Antibody Fv variants against a Rhizobiaceae HicA family toxin

An asparagine near the start of a helix sat in the middle of the site, surrounded by the antibody's CDR-L3 loop. It belonged to the target, a HicA family toxin from a type II toxin-antitoxin system of Rhizobiaceae.

Target sequence: MKREQFLRELRQIAKEQNKVLEIYEGKGKGSHYRAKYDGKISTIKSGELSPNYVRLVKKQLGIE

Starting Fv: VH: QVQLVQSGAEVKKPGASVKVSCKASGYDFTNYFLHWVRQAPGQGLEWMGYIFPGDGDTNYHQNFKDRVTMTRDTSISTAYMELSRLRSDDTAVYYCARMSSIAVYESDRPPWGQGTTVTVSS VL: DIVMSQSPSSLSASVGDRVTITCKSSQSLSEGSDDKNSLAWYQQKPGKSPKLLIYWATNRASGVPDRFSGSGSGTDFTLTISSLQPEDFATYYCQQTYSGYTFGQGTKLEIK

The predicted pose of the binder on its target:
């Protein structure tokens, strides 16, 4: 899935769980974003994200 | 320094179980998948599965799903792989490893354990 | 499972030779906007654990000599050793990390 779609999913999960998701966007094309959720931090690269990558990010944020 | 240190060699009879330990140090044990890989004598690397030590969640390759159990004890930063109903073709070196997957380790080599030889013979 | 096929299965070469090893996946490993590919190369010497050489198909891991290079994208990947050294005689594995963690069957590089 694309990063933008993944961020939309994360924002929906945060809303459903009544928790704050903070996204810190990097500068320039291809920059990594930093996500903070319930005190946990992970990074989210640009573009298409593999199933393995998505699962690890969710685990690092404590979502699944 | 980042390290994975495994338990010593095991000799088992067919039908028994083996439990291999893997002690992690030098990184946040709870925040990265820990993989198990085996290698039979003269053969290639075979991925068995992983555990996420933060919550204990596992993902097993279908070839091992019915016989493998992966666990951890976060208080001592140690993961375990238990393989039951052993057969002679389970004779292998068993590795724990972190694998390259996410931005945090772009510059570092992910660690592998030194390997644990498990011999299954009647 | 994503199936990984390595070629050749074994190879004899001399110190100083240029060697290429290929790896093919049953589906595309491409991800990201920068054509990154979830493909790793490992080196393993007898009696030792595998060591990461290349990640994301083209990136050398820390401490890996410049003579090792990775190339390719999508389903076709190559590991190149530009000038073999005595310490490079080993078995080499590709691995996909896109979905699951499947290894190729290995390529044994031997002294001629």
């Amino acid at each position: 899935m694309k990063r933008e779609q993944f961020l939309r999913e994360l924002r929906q999960i945060a809303k459903e769980q009544n928790k704050v998701l903070e996204i810190y966007e990097g500068k320039g094309k291809g920059s990594h974003y930093r996500a903070k959720y319930d005190g946990k931090i992970s990074t989210i690269k640009s573009g298409e994200l593999s199933p393995n990558y998505v699962r690890l990010v969710k685990k690092q944020l404590g979502i699944e | 320094q980042v390290q994975l240190v495994q338990s010593g060699a095991e000799v088992k009879k067919p039908g028994a179980s083996v439990k291999v330990s893997c002690k992690a140090s030098g990184y946040d044990f709870t925040n990265y998948f820990l993989h198990w890989v085996r290698q039979a004598p003269g053969q290639g690397l075979e991925w068995m599965g992983y555990i996420f030590p933060g919550d204990g969640d596992t993902n097993y390759h279908q070839n091992f799903k019915d016989r493998v159990t992966m666990t951890r004890d976060t208080s001592i930063s140690t993961a375990y792989m238990e393989l039951s109903r052993l057969r002679s073709d389970d004779t292998a070196v068993y590795y724990c490893a972190r694998m390259s997957s996410i931005a945090v380790y772009e510059s570092d080599r992910p660690p592998w354990g030194q390997g644990t030889t498990v011999t299954v013979s009647s | 499972d994503i199936v990984m096929s390595q070629s050749p299965s074994s190879l004899s070469a001399s110190v100083g030779d240029r060697v290429t090893i290929t790896c093919k996946s049953s589906q595309s490993l491409s991800e990201g906007s920068d054509d990154k590919n979830s493909l790793a190369w490992y080196q393993q010497k007898p009696g030792k654990s595998p060591k990461l050489l290349i990640y994301w198909a083209t990136n050398r891991a820390s401490g890996v000599p410049d003579r090792f290079s990775g190339s390719g994208s999508g389903t076709d990947f190559t590991l190149t050793i530009s000038s073999l050294q005595p310490e490079d005689f080993a078995t080499y594995y590709c691995q996909q990390t896109y979905s699951g963690y499947t290894f190729g069957q290995g390529t044994k590089l031997e002294i001629k």

All structures and outcomes here were computed rather than measured, and real binding may differ. Numbering runs sequentially along each chain, and heavy-chain and light-chain residues are the binder's. Each candidate was made from the baseline, the best design up to that point.

In the starting model, CDR-L3 met target Ser50, Pro51 and Asn52, while CDR-L1 lay along the target loop from Lys45 to Ser50. The heavy chain covered the target helix from Tyr53 to Gln60.

Candidate 1. The heavy-chain Y50N + light-chain Y98S form was predicted to grip the target less tightly. Heavy-chain Tyr50 had lain against target Arg55 and hydrogen-bonded to it. Light-chain Tyr98 had rested on target Ser50 and Pro51, with its backbone bonded to Asn52. The variant could not be placed reliably. Small polar side chains probably covered less surface than the rings, but neither mutation could be blamed alone.

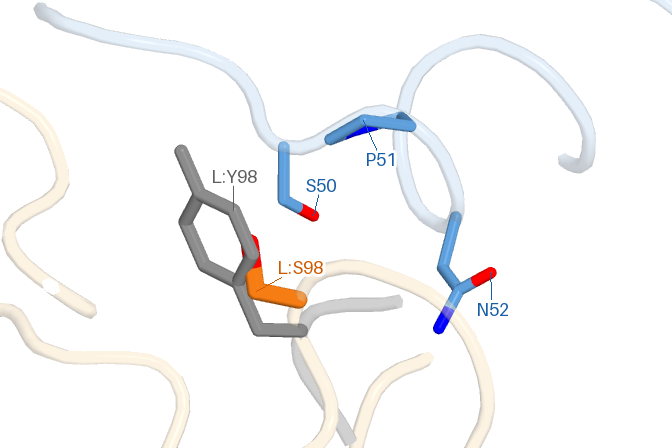
Light-chain Y98S, with the old side chain in gray, the new one in orange and target Ser50, Pro51 and Asn52 in blue. Each close-up shows one of several predicted models, with close polar atoms joined by dashes; the discussion ignores those that don't recur across predictions.

Candidate 2. The heavy-chain F33Y + I102M variant was expected to bind about as well as the baseline, which stayed in place. Heavy-chain Phe33 had touched target Arg55, Leu56 and Lys59, whereas tyrosine kept only Lys59. Heavy-chain Ile102 had leaned on target Tyr53 and Leu56, and methionine found no stable partner. The thinner packing on the helix carried no clear cost.

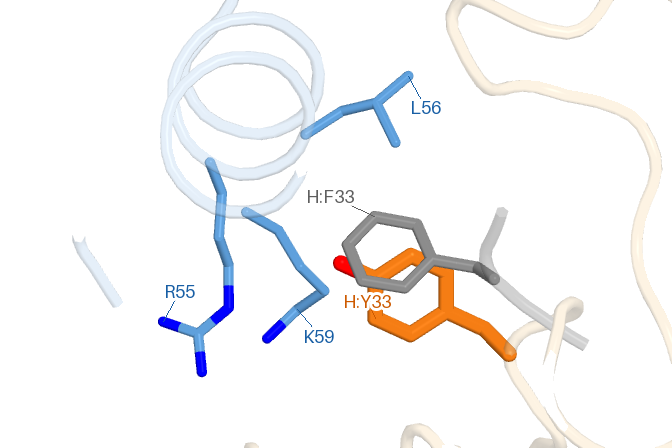
Heavy-chain F33Y with target Arg55, Leu56 and Lys59.

Candidate 3. Predicted binding after heavy-chain N59Y + light-chain Y101K was weaker. Heavy-chain Asn59 had made no lasting contact, while light-chain Tyr101 had packed against target Asn52. No dependable pose emerged for the variant. Losing that ring, or bringing lysine toward a basic target, may have hurt, although the new heavy-chain tyrosine could also have contributed.

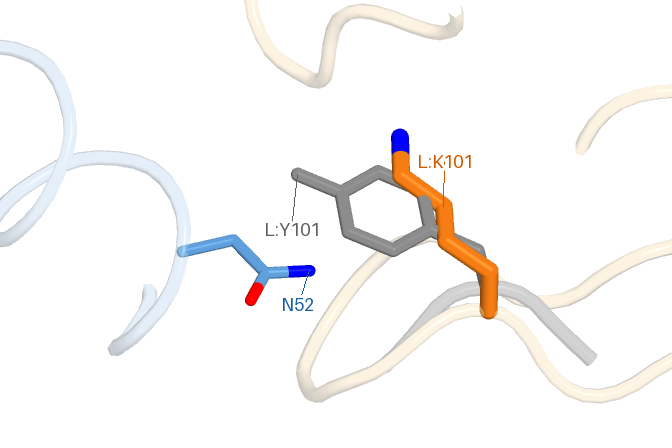
Light-chain Y101K with target Asn52.

Candidate 4. The light-chain Y98T form gripped the target less tightly in the model. With threonine replacing the tyrosine that had covered target Ser50 and Pro51, the binder's placement became uncertain. This mutation came alone, so it showed that the side chain mattered. The ring may have steadied the backbone that hydrogen-bonded to target Asn52.

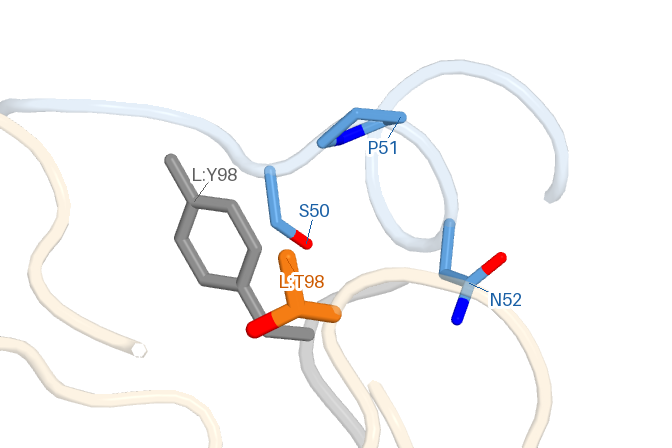
Light-chain Y98T with target Ser50, Pro51 and Asn52.

Candidate 5. The heavy-chain I102E + light-chain S33N variant was expected to bind more tightly than the baseline, and both mutations were carried forward. Heavy-chain Glu102 still touched target Leu56 but no longer Tyr53, and light-chain Asn33 kept serine's hydrogen bond to target Ser46. Heavy-chain Asp57 lost its salt bridge to target Arg55. These contacts did not explain the gain, though added negative charge may have suited the basic target.

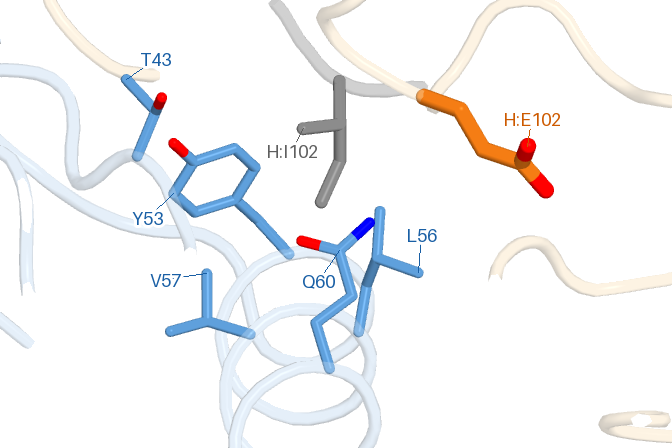
Heavy-chain I102E with target Thr43, Tyr53, Leu56, Val57 and Gln60.

Candidate 6. Computed binding after heavy-chain D55I was weaker. This CDR-H2 aspartate had formed a salt bridge with target Lys59, and the isoleucine variant had no trustworthy pose. A hydrocarbon side chain cannot pair with lysine's charged tip, so the missing carboxylate was the likely cause.

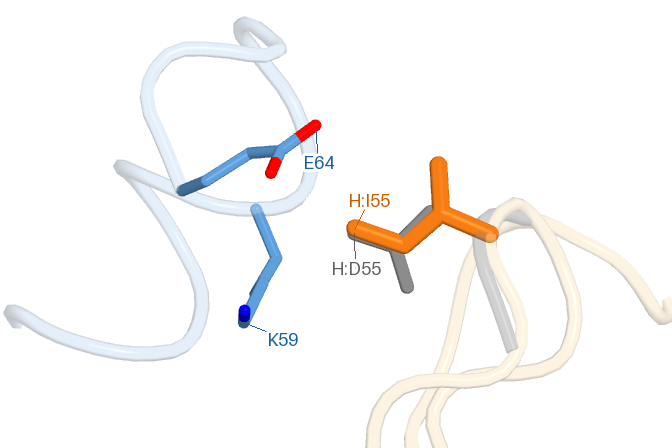
Heavy-chain D55I with target Lys59 and Glu64.

Candidate 7. The light-chain K36D form was predicted to grip the target far more tightly and became the baseline. The lysine had held no steady contact. Aspartate formed a salt bridge with target Lys45, and both touched Glu48 and hydrogen-bonded to its backbone. Light-chain Trp56 also settled against target Lys45. Meanwhile, light-chain Glu31 left that lysine, lost a hydrogen bond to target Ser50 and lay against target Glu48 despite their like charges. The charge reversal probably gave target Lys45 a better-placed partner.

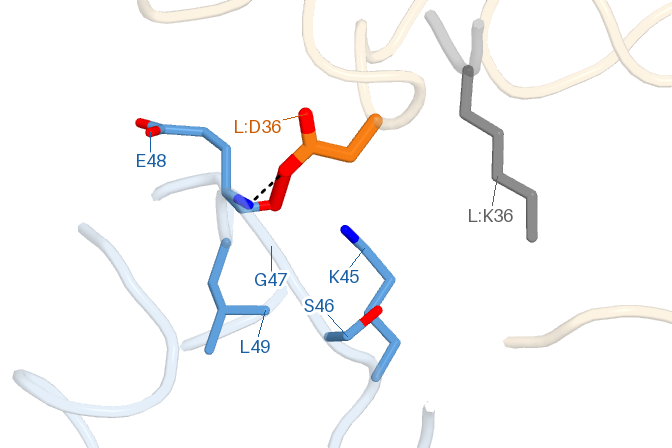
Light-chain K36D with the target stretch from Lys45 to Leu49.

Candidate 8. The heavy-chain S101D + light-chain D34S variant was expected to bind more tightly than the baseline, and both mutations were kept. Heavy-chain Ser101 had only grazed target Tyr53, and aspartate similarly grazed Asn52 and Tyr53. Light-chain Asp34 had lacked a stable contact, whereas serine packed against target Glu48 and hydrogen-bonded to it. A neutral hydroxyl plausibly suited that glutamate better than another acid, but the mutations were not tested separately.

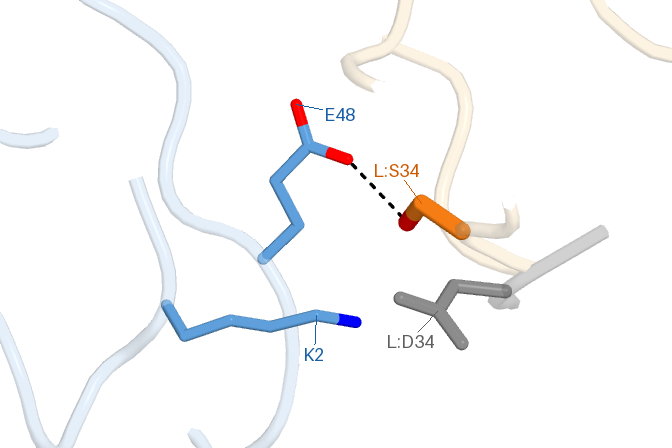
Light-chain D34S with target Lys2 and Glu48.

Candidate 9. Modelled binding after light-chain S30R was far weaker. The serine had merely brushed target Glu48, and arginine found no lasting partner. Nearby, light-chain Glu31 exchanged its hydrogen bonds to target Met1 and Glu48 for contact with Ser50, and light-chain Ser34 lost its bond to target Glu48. The bulky, positive side chain seemed to disturb CDR-L1 from the edge of the interface.

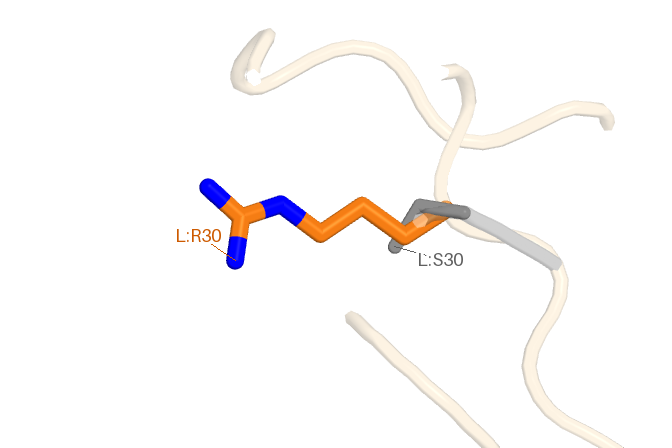
Light-chain S30R, with the old binder laid onto the new pose and no target residue close enough to draw.

Candidate 10. The heavy-chain F33Y + light-chain D36K form was computed to grip the target far less tightly. Heavy-chain Phe33 had lain across target Arg55, Leu56 and Lys59, and light-chain Asp36 had paired with target Lys45. The new contacts were too uncertain to read. Undoing the charge reversal of candidate 7 probably accounted for much of the loss, although a cost from the tyrosine could not be excluded.

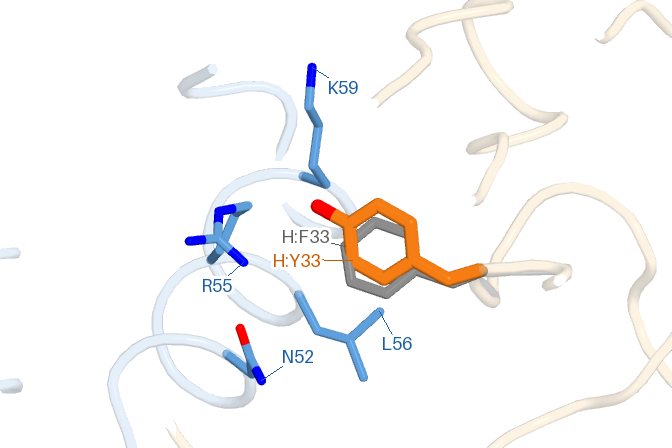
Heavy-chain F33Y with target Asn52, Arg55, Leu56 and Lys59.

Candidate 11. The light-chain S99Y variant was predicted to bind about as well as the baseline and was not kept. The serine had made only glancing contact with target Asn52, while tyrosine rested on target Pro51. Aromatic rings often sit well against proline, but here the added contact brought no evident benefit.

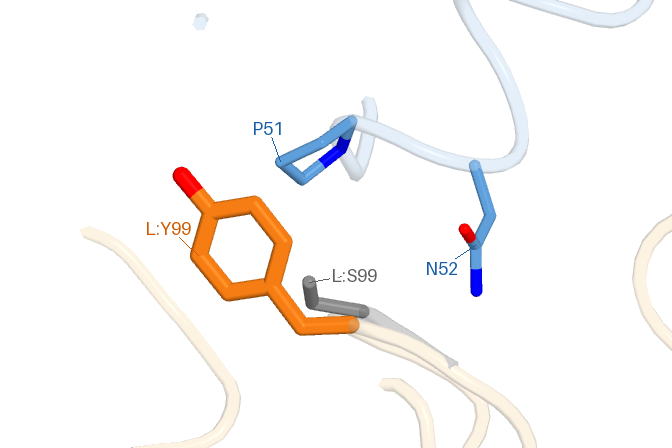
Light-chain S99Y with target Pro51 and Asn52.

Candidate 12. Predicted binding after light-chain T97K was weaker. Threonine and lysine both hydrogen-bonded to target Asn52 through their backbone, so the contacts left the loss unexplained. Lysine's length or positive charge may have been unfavorable in this part of CDR-L3.

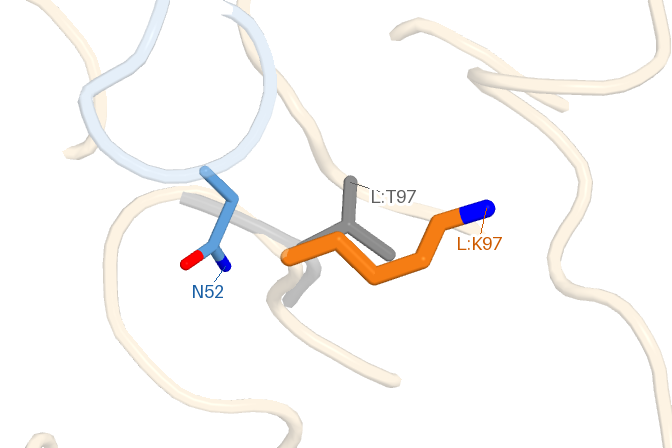
Light-chain T97K with target Asn52.

Candidate 13. The light-chain Y98V + Y101R form gripped the target far less tightly in the model. Between them, the tyrosines had covered target Ser50, Pro51 and Asn52, and without them the binder found no reliable placement. Valine probably offered too little surface, and arginine brought positive charge toward a basic helix. Their shares of the loss could not be separated.

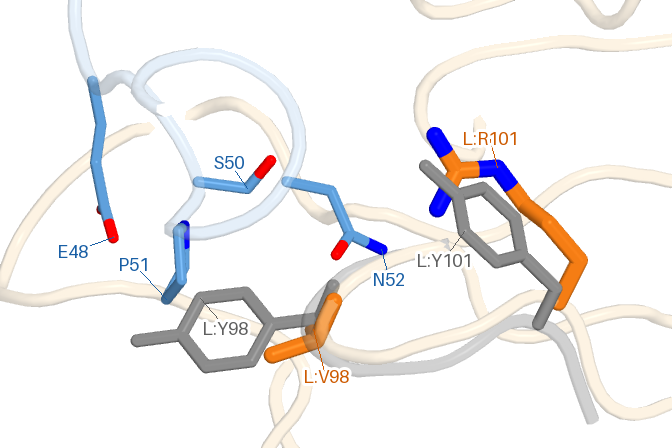
Light-chain Y98V + Y101R laid onto the earlier design's pose, with target Glu48, Ser50, Pro51 and Asn52.

Candidate 14. The light-chain Y98R variant was expected to bind far less tightly than the baseline. Arginine still lay on target Ser50 and Pro51 and kept the backbone-to-backbone bond with Asn52, but its backbone no longer bonded to that asparagine's side chain. Light-chain Glu31 lost its bond to target Met1, and light-chain Ser34 let go of target Glu48. A flexible, charged side chain apparently reached the same surface without supporting the surrounding contacts as the ring had.

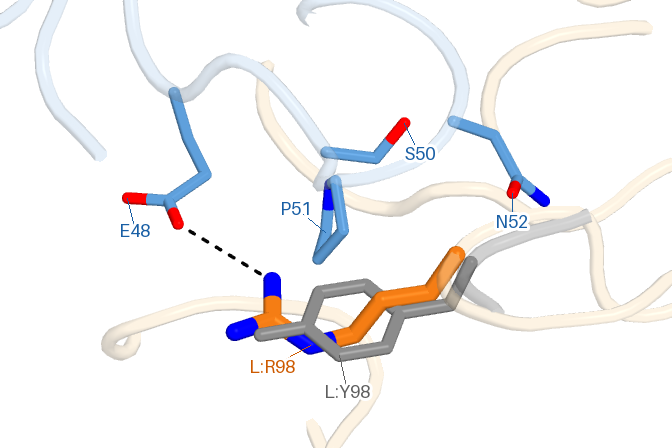
Light-chain Y98R with target Glu48, Ser50, Pro51 and Asn52.

Candidate 15. Computed binding after light-chain E31D was about the same, and the baseline stood. The shorter acid still hydrogen-bonded to the backbone of target Met1 and lay against the like-charged Glu48. Its own backbone bond to target Glu48 disappeared, as did the bond from light-chain Ser34, which suggested that neither was essential.

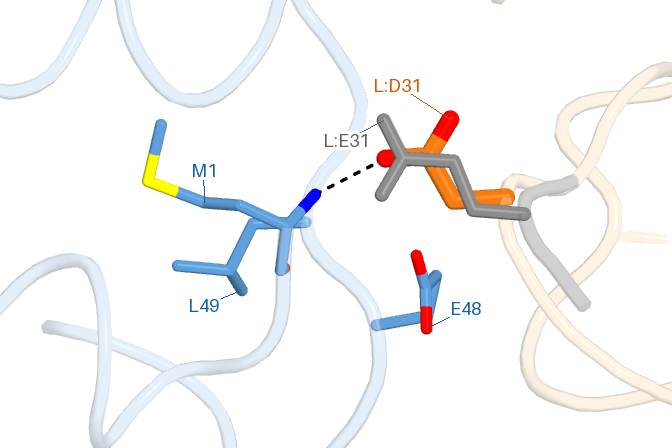
Light-chain E31D with target Met1, Glu48 and Leu49.

Candidate 16. The light-chain E31Y + T97Y form was predicted to grip the target less tightly. Light-chain Tyr31 touched target Met1 and Glu48 without glutamate's hydrogen bonds. Light-chain Tyr97 kept its backbone bond to target Asn52, but neighboring Tyr98 lost a bond to that residue, and light-chain Ser34 lost its bond to target Glu48. Heavy-chain Tyr105 gained contact with target Lys45. The added packing apparently did not offset the lost polar contacts, and either mutation could have been responsible.

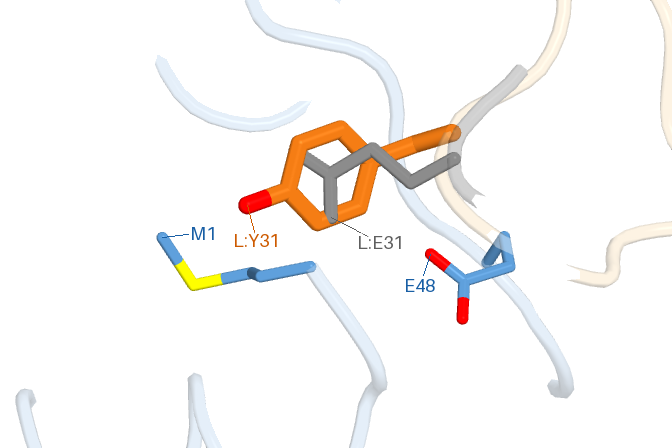
Light-chain E31Y with target Met1 and Glu48.

Candidate 17. The light-chain S34K + Y98L variant was expected to bind far less tightly than the baseline. Light-chain Lys34 gave up serine's contacts with target Glu48 and sat near the like-charged target Lys2. Light-chain Leu98 still covered target Ser50 and Pro51 but lost the backbone-to-backbone bond with Asn52. Light-chain Glu31 also lost its backbone bond to target Glu48. Charge repulsion and the missing ring may both have contributed.

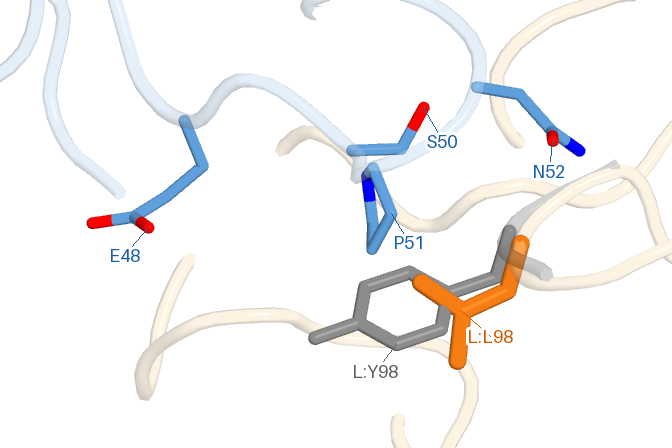
Light-chain Y98L with target Glu48, Ser50, Pro51 and Asn52.

The best design overall was candidate 8, which carried heavy-chain S101D + I102E and light-chain S33N + D34S + K36D. It was predicted to bind far more tightly than the starting Fv, and its interface was modelled with confidence.

Final Fv: VH: QVQLVQSGAEVKKPGASVKVSCKASGYDFTNYFLHWVRQAPGQGLEWMGYIFPGDGDTNYHQNFKDRVTMTRDTSISTAYMELSRLRSDDTAVYYCARMSDEAVYESDRPPWGQGTTVTVSS VL: DIVMSQSPSSLSASVGDRVTITCKSSQSLSEGNSDDNSLAWYQQKPGKSPKLLIYWATNRASGVPDRFSGSGSGTDFTLTISSLQPEDFATYYCQQTYSGYTFGQGTKLEIK

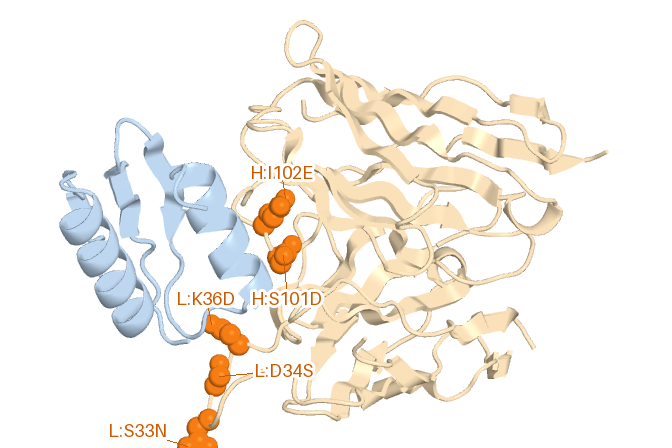
The whole final complex, with the target in pale blue, the binder in pale orange and the side chains that differ from the start as orange spheres.

At the center of the site, the predictions favored a CDR-L3 that hydrogen-bonded to target Asn52 through the backbone of light-chain Thr97, Tyr98 and Gly100, with light-chain Tyr101 packed alongside. Tyrosine was preferred at light-chain position 98, over target Ser50 and Pro51, and every candidate that replaced it fared worse.

Around that center, they favored an acid and an aromatic ring beside each contacted lysine. Target Lys45 was served by light-chain Asp36, the clearest isolated gain, and light-chain Trp56. Target Lys59 was served by heavy-chain Asp55, Asp57, Phe33 and Phe52. Either acid suited light-chain position 31. Serine at light-chain position 34, facing target Glu48, and acids at heavy-chain positions 101 and 102 were supported only as parts of paired mutations.

The predictions went against removing the CDR-L3 tyrosines or the acids paired with the target lysines. They also disfavored every candidate that introduced lysine or arginine into CDR-L1 or CDR-L3, even at a position that hardly touched the target.